The surface this antibody covers on small ribosomal subunit protein uS10, from Acinetobacter baumannii, combines strands rich in arginine and lysine with a hydrophobic loop of proline and methionine. The structures and binding effects described here all come from computation, with nothing measured at the bench.

The target sequence: MSNQRIRIRLKSFDHRLIDQSAQEIVETAKRTGAQVCGPIPMPTRIERFNVLTSPHVNKDARDQYEIRTYKRLIDIVQPTDKTVDALMKLDLAAGVDVQIALG

The starting antibody Fv: VH: QVQLQQSGPRLVRPSQTLSLTCAISGDSIDNEDQQWSWIRQSPSRGLEWLGRTFYDGSFYNDYAVSVKSRITVNPDTSRNQFTLQLNSVTPEDTALYYCARNDQSYSSDGSYFAYWGQGTLVTVSS VL: QSALTQPASVSGSPGQSITISCTGTSSDDEEFFDVSWYQQHPDKAPKVLLYEDSKRASGVSSRFSGSKSGNTASLTISGLQAEDQADYHCSSEAWNGVSVFGGGTKLTVL

Computed backbone of the complex, before any changes:
Amino acid sequence: MSNQRIRIRLKSFDHRLIDQSAQEIVETAKRTGAQVCGPIPMPTRIERFNVLTSPHVNKDARDQYEIRTYKRLIDIVQPTDKTVDALMKLDLAAGVDVQIALG
Amino acid sequence: QVQLQQSGPRLVRPSQTLSLTCAISGDSIDNEDQQWSWIRQSPSRGLEWLGRTFYDGSFYNDYAVSVKSRITVNPDTSRNQFTLQLNSVTPEDTALYYCARNDQSYSSDGSYFAYWGQGTLVTVSS
Amino acid sequence: QSALTQPASVSGSPGQSITISCTGTSSDDEEFFDVSWYQQHPDKAPKVLLYEDSKRASGVSSRFSGSKSGNTASLTISGLQAEDQADYHCSSEAWNGVSVFGGGTKLTVL
């Protein structure tokens, strides 16, 4: 009962959006009296793609694309009933994927 | 071809600081694709991950809970290396120390230790 | 913190197949993520064999295969050879991105 933790893992393609969302979660949890560890950056996932250049089109069409997935970890220690209520009401931005684990 | 070359003293007195260096060739310490870890091995504990550093606009560190109060991992871009500092050592810190490069998994959030240094046996005794 | 459990030792005869297990605990609210496997000969650094549960690292023989079911990952070595005698380690990441290793398994080729 007193050992409850809320663990939140954020992912986004947009580093500014993820940092804004992470700060919003941290401030919300702190206002309710919970202890907060984070936001902790996790290694960015970088996926690289080479798109085949068309032999008939565009001499500059050698494309290397990358997709960056930014990750943040937030650990809320000893959340209160107010903490859970406040987090459930929080309206996070679209484009931020939120994974929540209780324990 | 990526190679990790370790250096540092092999004997450290109790209460002192253990300091080891891992020099990187064939890659860059500030390569955003990679993470750089310290791992140790002892007969009683087996392999034990200690911590990592990684670059994403600046350097970040993560440490194992068991050593978090005593450990620092320092990247050095000018020398293309990273160091382990472990403070206040005891004989229980006697181990074979490795540095390693973590490569990202393609289909998950995980990583694995793709390249390892040669190992440095550090003995902590008076 | 989650621990990964491996048998302390396994043995097999040349030409046989053996399986080494790696079981995670779920009592710490941490999920058992992708498993990687390492081979370590005496006085040498570990070498990666498998990652993402079953993908072989470059240059690793197809005699090494991996699988995972529930909280248990398995490394299978078919067609045992004398040079397979080594220590084998599993590794995974905990929820907070911290890496963990199993206790290791000594494989003896009879």

Numbering runs sequentially along each chain, without an antibody scheme. Antibody residues are marked heavy or light, and the rest belong to the target.

The first mutant changes the heavy chain across all its CDRs: D to L at position 33, F to S at position 54, Q to S at position 104 and S to E at position 105. It is predicted to impair binding severely. In the starting design, heavy D33 forms a salt bridge with R48, heavy F54 rests on M42 and P43, and heavy Q104 hydrogen-bonds to the backbone of T44 and I46. The replacements seem ill-suited to those jobs, but no reliable pose emerges to show which matters.

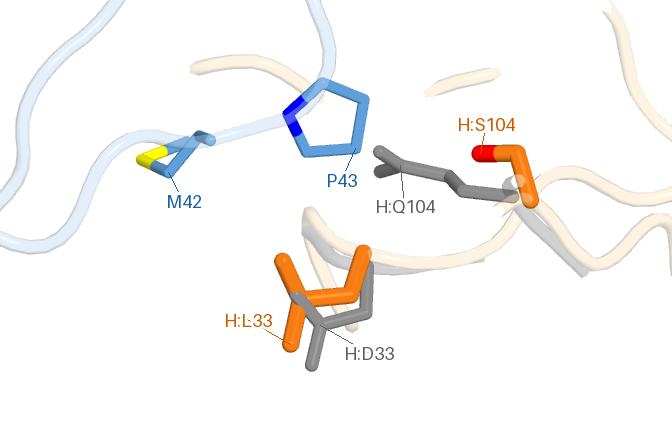
Heavy D to L at position 33 and Q to S at position 104, with M42 and P43; old side chains are gray, new ones orange and target residues blue. Each close-up shows one of several predicted models, with close polar atoms joined by dashes; the text follows the consensus of the predictions, so the two can differ.

The start remains the incumbent, the best design so far. Its next mutant takes heavy F to K at position 54, Q to Y at position 104 and Y to R at position 106, and comes out far behind in the prediction. Its placement is uncertain. Lysine may be a poor substitute for a ring against M42 and P43, and tyrosine may not reproduce heavy Q104's hydrogen bonds.

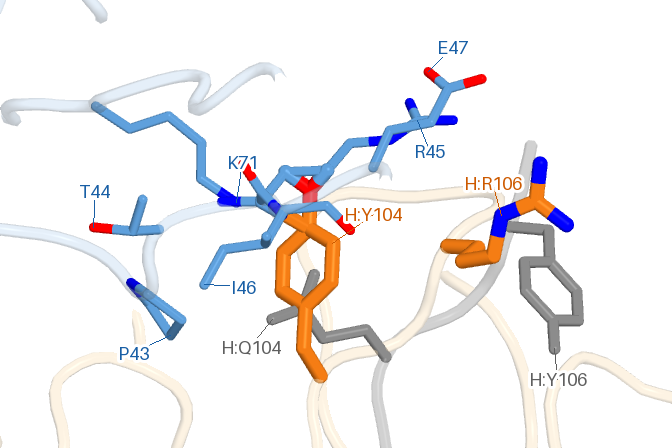
Heavy Q to Y at position 104 and Y to R at position 106, with P43 through E47.

Heavy Y to W at position 60 in CDR-H2, with S to E at position 107 and S to D at position 108 in CDR-H3, leaves predicted binding about the same. The larger ring still lies on P41, and neither new acid forms a salt bridge with nearby R45. The incumbent stays.

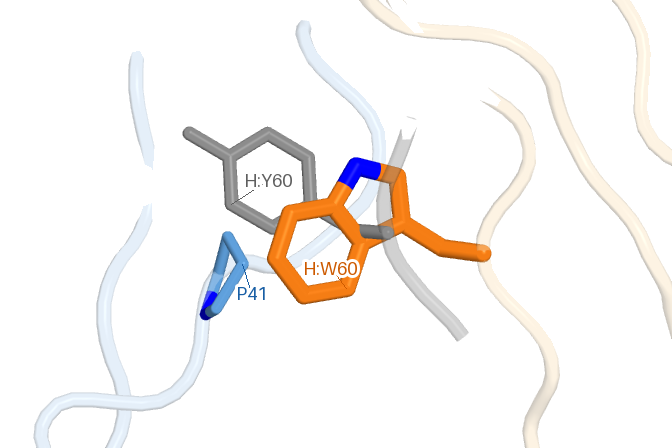
Heavy Y to W at position 60, with P41.

Next come heavy F to Y at position 54 and D to V at position 56, plus light W to F at position 95 and N to D at position 96 in CDR-L3. Together they are expected to enhance affinity, and this mutant becomes the incumbent.

Heavy Y54 keeps its ring on M42 and P43 and adds a hydrogen bond to the P41 backbone. Heavy V56 trades a hydrogen bond with T44 for nonpolar contact with P41 and P43. Light F95 retains tryptophan's contacts with R7, R9, Q99 and A101 while reaching I8, L73 and I100, suggesting that the smaller ring seats better. Light D96 pairs with R7. All are plausible gains, but none is isolated.

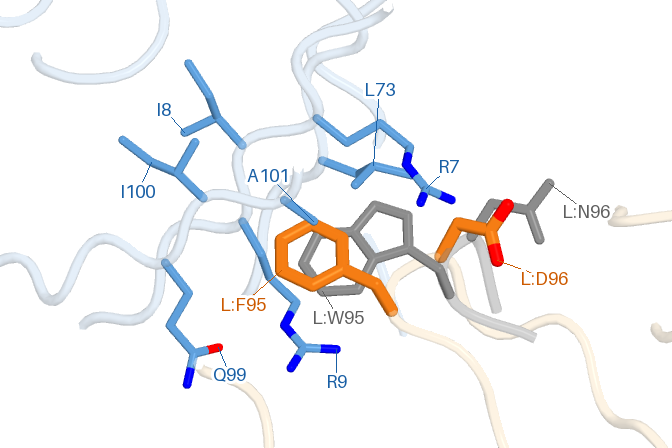
Light W to F at position 95 and N to D at position 96, with R7 through R9, L73 and Q99 through A101.

Reverting heavy V to D at position 56, alongside Q to E at position 104 and S to Y at position 105, gives a much poorer predicted binder. Heavy D56 regains T44 and pairs with R68 but leaves the prolines. Heavy E104 loses the hydrogen bond to T44, and heavy Y105 loses a backbone bond to R45. New salt bridges apparently cannot make up the difference.

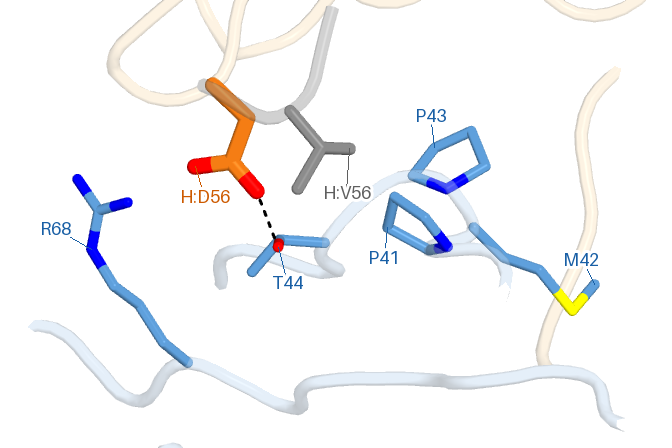
Heavy V to D at position 56, with P41 through T44 and R68.

A lone substitution in CDR-L1, light D to E at position 28, is expected to reduce affinity. Neither acid touches the target consistently. The modelled pose shifts, but direct contacts do not explain the loss.

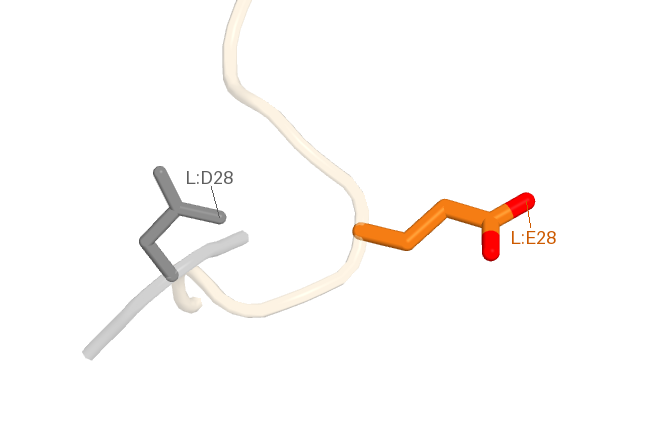
Light D to E at position 28, with no target residue close enough to draw.

With heavy Y to F at position 54, Y to N at position 60 and Y to P at position 106, the prediction is essentially level and the incumbent holds. Heavy F54 loses the hydrogen bond to P41, though both it and heavy N60 touch that proline. Heavy P106 exchanges tyrosine's contact with E47 for a backbone bond to R45. These tyrosines appear replaceable, at least in this combination.

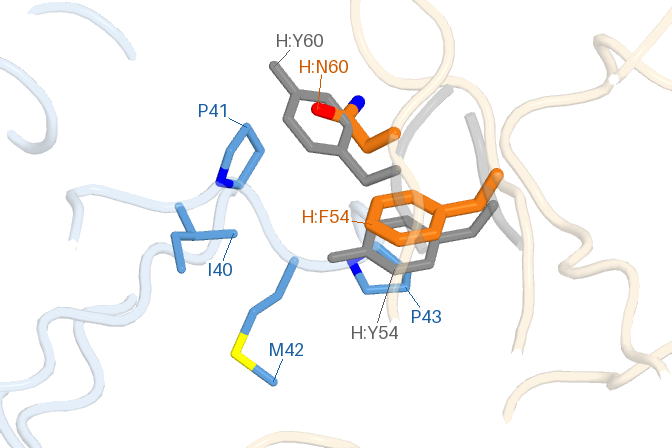
Heavy Y to F at position 54 and Y to N at position 60, with I40 through P43.

Another mutant combines heavy R to S at position 52 and Y to V at position 54 with light E to D at position 31 and D to Y at position 96. It falls far behind in the prediction, with no dependable pose. Shrinking heavy R52 and Y54 probably uncovers P43, and light Y96 cannot keep the salt bridge to R7.

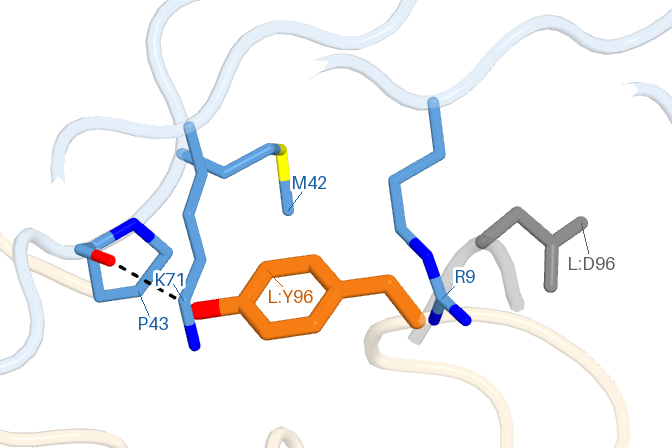
Light D to Y at position 96, with R9, M42, P43 and K71.

On its own, heavy Y to R at position 106 is predicted to improve binding slightly, and it joins the incumbent. Tyrosine's contact with E47 gives way to a backbone hydrogen bond with R45. Proline makes that bond too, so the small gain is not clearly explained. The result does suggest that the earlier mutant containing this arginine suffers from its other substitutions.

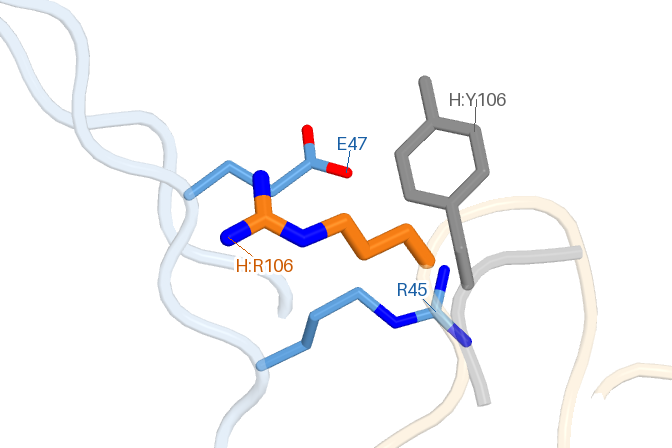
Heavy Y to R at position 106, with R45 and E47.

Heavy R to Q at position 106 and S to G at position 108, with light D to E at position 28, leave expected affinity about unchanged and are not kept. Heavy Q106 preserves the backbone bond to R45, while heavy G108 bonds to R9 and K71 in place of R45. Elsewhere, light E30 loses its salt bridge with R7.

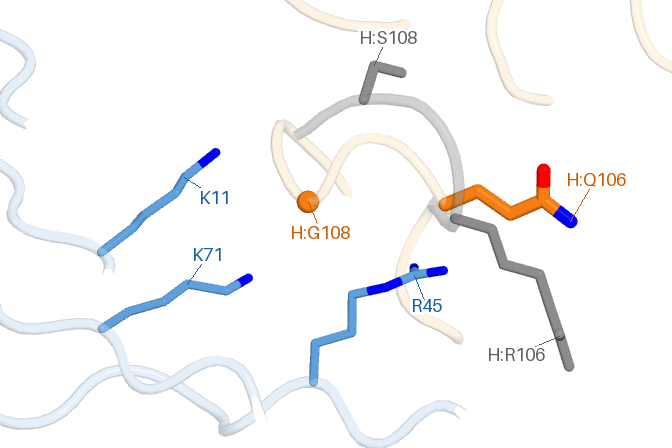
Heavy R to Q at position 106 and S to G at position 108, with K11, R45 and K71.

Changing only heavy S to G at position 105 makes little difference to predicted binding, so serine stays. The hydrogen bond to R45 uses the backbone and survives removal of the side chain, which may explain the tolerance.

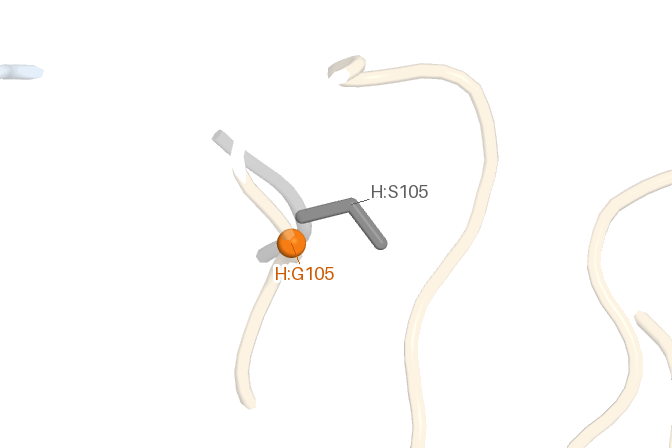
Heavy S to G at position 105, with no target residue close enough to draw.

Heavy S to G at position 108 and light D to E at position 28 return, now with light F to Y at position 32. This mutant is a better predicted binder and becomes the incumbent. Heavy G108 again makes backbone bonds to R9 and K71, and heavy S107 gains one to K11, although light D96 loses its salt bridge. Glycine's flexibility may help CDR-H3 settle against the strands. It cannot take sole credit, since its earlier appearance brings no net gain, and the light substitutions could act indirectly despite making no consistent target contact.

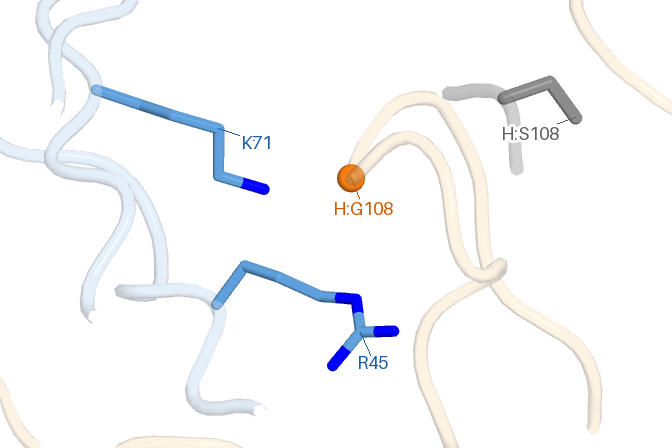
Heavy S to G at position 108, with R45 and K71.

Next door, heavy S to W at position 107 comes out slightly behind in the prediction. The backbone bond to K11 persists, but the large ring adds no packing. Heavy R106 loses its bond to R45, and heavy D33 switches from R48 to R45, suggesting that the bulk unsettles other contacts.

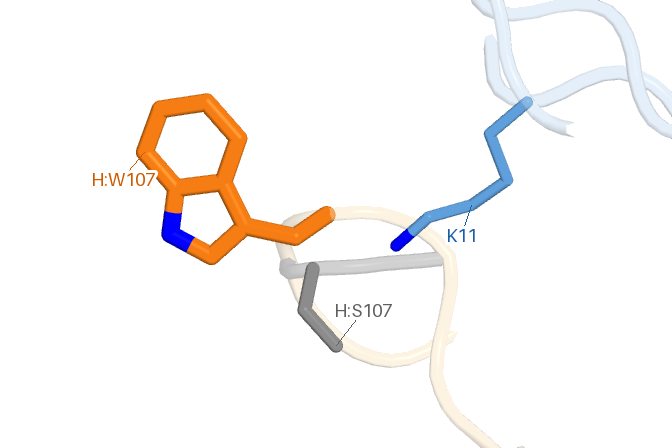
Heavy S to W at position 107, with K11.

Heavy D to Y at position 33, Y to W at position 54 and Y to F at position 60 are together predicted to impair binding. Heavy W54 preserves tyrosine's contacts, and heavy F60 still covers P41. Heavy Y33 lies against T44 and I46 but forfeits the R48 salt bridge, while heavy E32 loses R68. Lost charge pairing is a plausible cause.

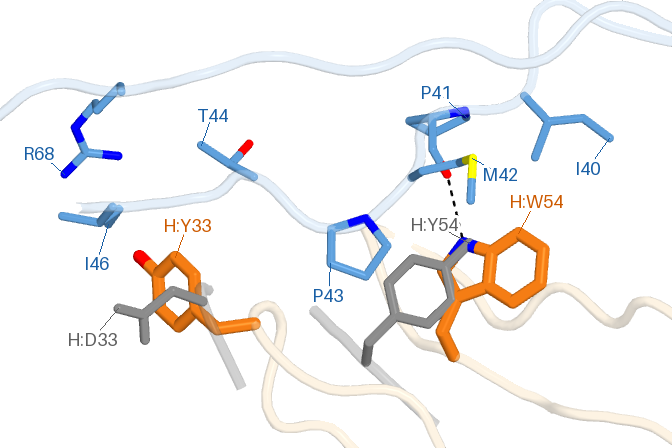
Heavy D to Y at position 33 and Y to W at position 54, with I40 through T44, I46 and R68.

A mutant with heavy D to E at position 33 and Q to M at position 35, plus light F to E at position 33, is expected to reduce affinity sharply. Both CDR-H1 replacements keep their partners, while light E33 swaps aromatic packing against R9 for a salt bridge. The ring may suit that arginine better, since burying an acid costs it favorable hydration. However, heavy E32 also loses R68 and heavy V56 leaves P43, so the cause is unresolved.

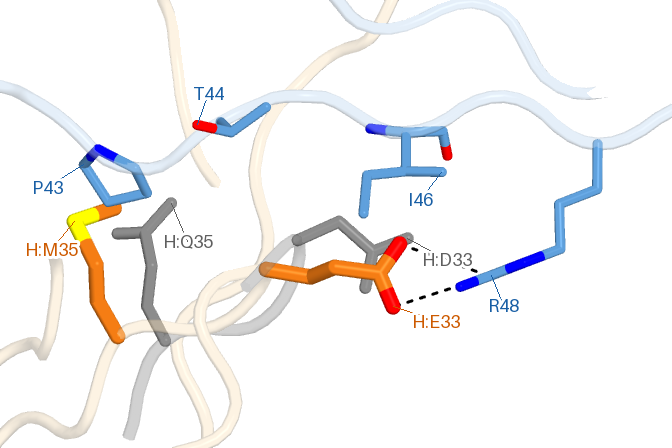
Heavy D to E at position 33 and Q to M at position 35, with P43, T44, I46 and R48.

Combining heavy N to Y at position 31, Y to F at position 54, V to Y at position 56 and G to D at position 108 yields a poorer predicted binder. Heavy Y31 finds no stable partner, heavy Y56 reaches Y70 and R72, and heavy D108 pairs with R45. Meanwhile, hydrogen bonds disappear from heavy position 54 to P41, heavy Q104 to T44 and K71, and heavy S107 to K11. Those losses may outweigh the new contacts.

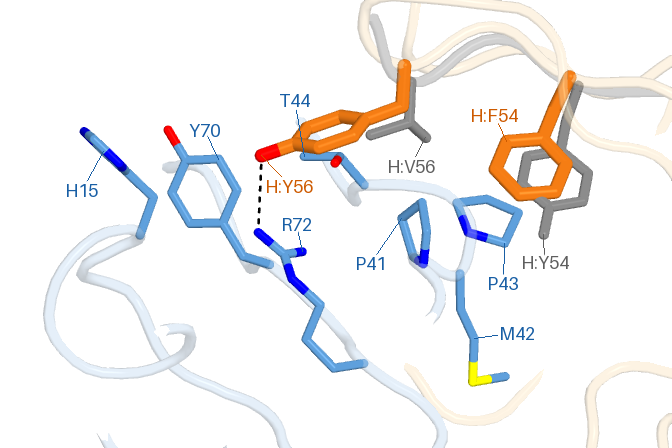
Heavy Y to F at position 54 and V to Y at position 56, with P41 through T44, Y70 and R72.

Heavy E to R at position 32, Y to M at position 60 and G to W at position 108, with light D to Y at position 96, are predicted to impair binding greatly. Without a trustworthy pose, the reasons are tentative: heavy R32 would bring positive charge toward R68, and heavy W108 could crowd the backbone's approach to R9 and K71.

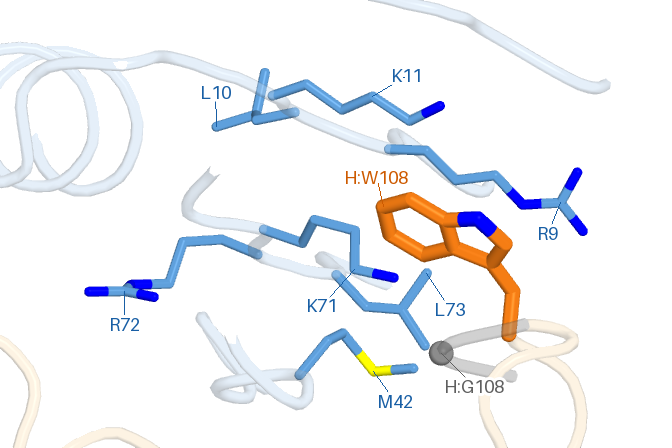
Heavy G to W at position 108, with R9 through K11, M42 and K71 through L73.

The best design overall is the incumbent carrying heavy Y54, V56, R106 and G108 with light E28, Y32, F95 and D96. It is a far better predicted binder than the start, with moderate confidence in its modelled interface.

Its sequence: VH: QVQLQQSGPRLVRPSQTLSLTCAISGDSIDNEDQQWSWIRQSPSRGLEWLGRTYYVGSFYNDYAVSVKSRITVNPDTSRNQFTLQLNSVTPEDTALYYCARNDQSRSGDGSYFAYWGQGTLVTVSS VL: QSALTQPASVSGSPGQSITISCTGTSSEDEEYFDVSWYQQHPDKAPKVLLYEDSKRASGVSSRFSGSKSGNTASLTISGLQAEDQADYHCSSEAFDGVSVFGGGTKLTVL

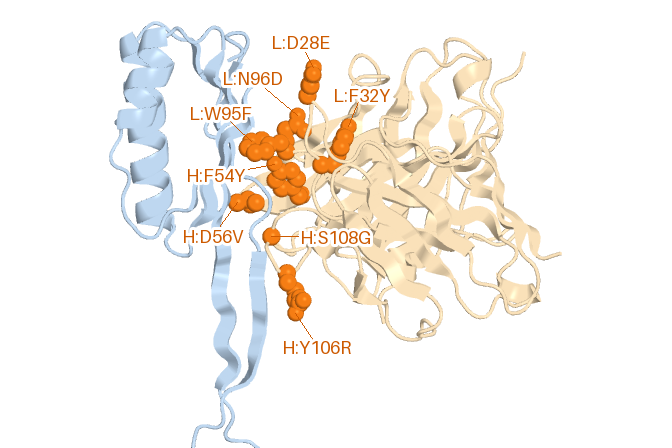
The final complex, with the target pale blue, the antibody pale orange and side chains that differ from the start as orange spheres.

Against this target, the predictions favor nonpolar cover for the loop from P41 to P43: an aromatic ring at heavy 54 and a compact valine at heavy 56, supported by heavy Q35, R52 and the more tolerant position 60. On the strands, they favor phenylalanines at light 95 and 33 around R9, with acids at heavy 32, 33 and 109 and light 30 meeting R68, R48, R9, K11 and R7. In CDR-H3, the favored arrangement keeps heavy Q104 bonded to T44 and has small residues at heavy 107 and 108, where the backbone makes the contacts.

The predictions argue against combinations that remove the ring at heavy 54, replace heavy Q104 or give up the CDR-H1 acids, though none of these changes is tested alone. Even on so basic a surface, an extra salt bridge appears to be a poor trade for existing packing and hydrogen bonds.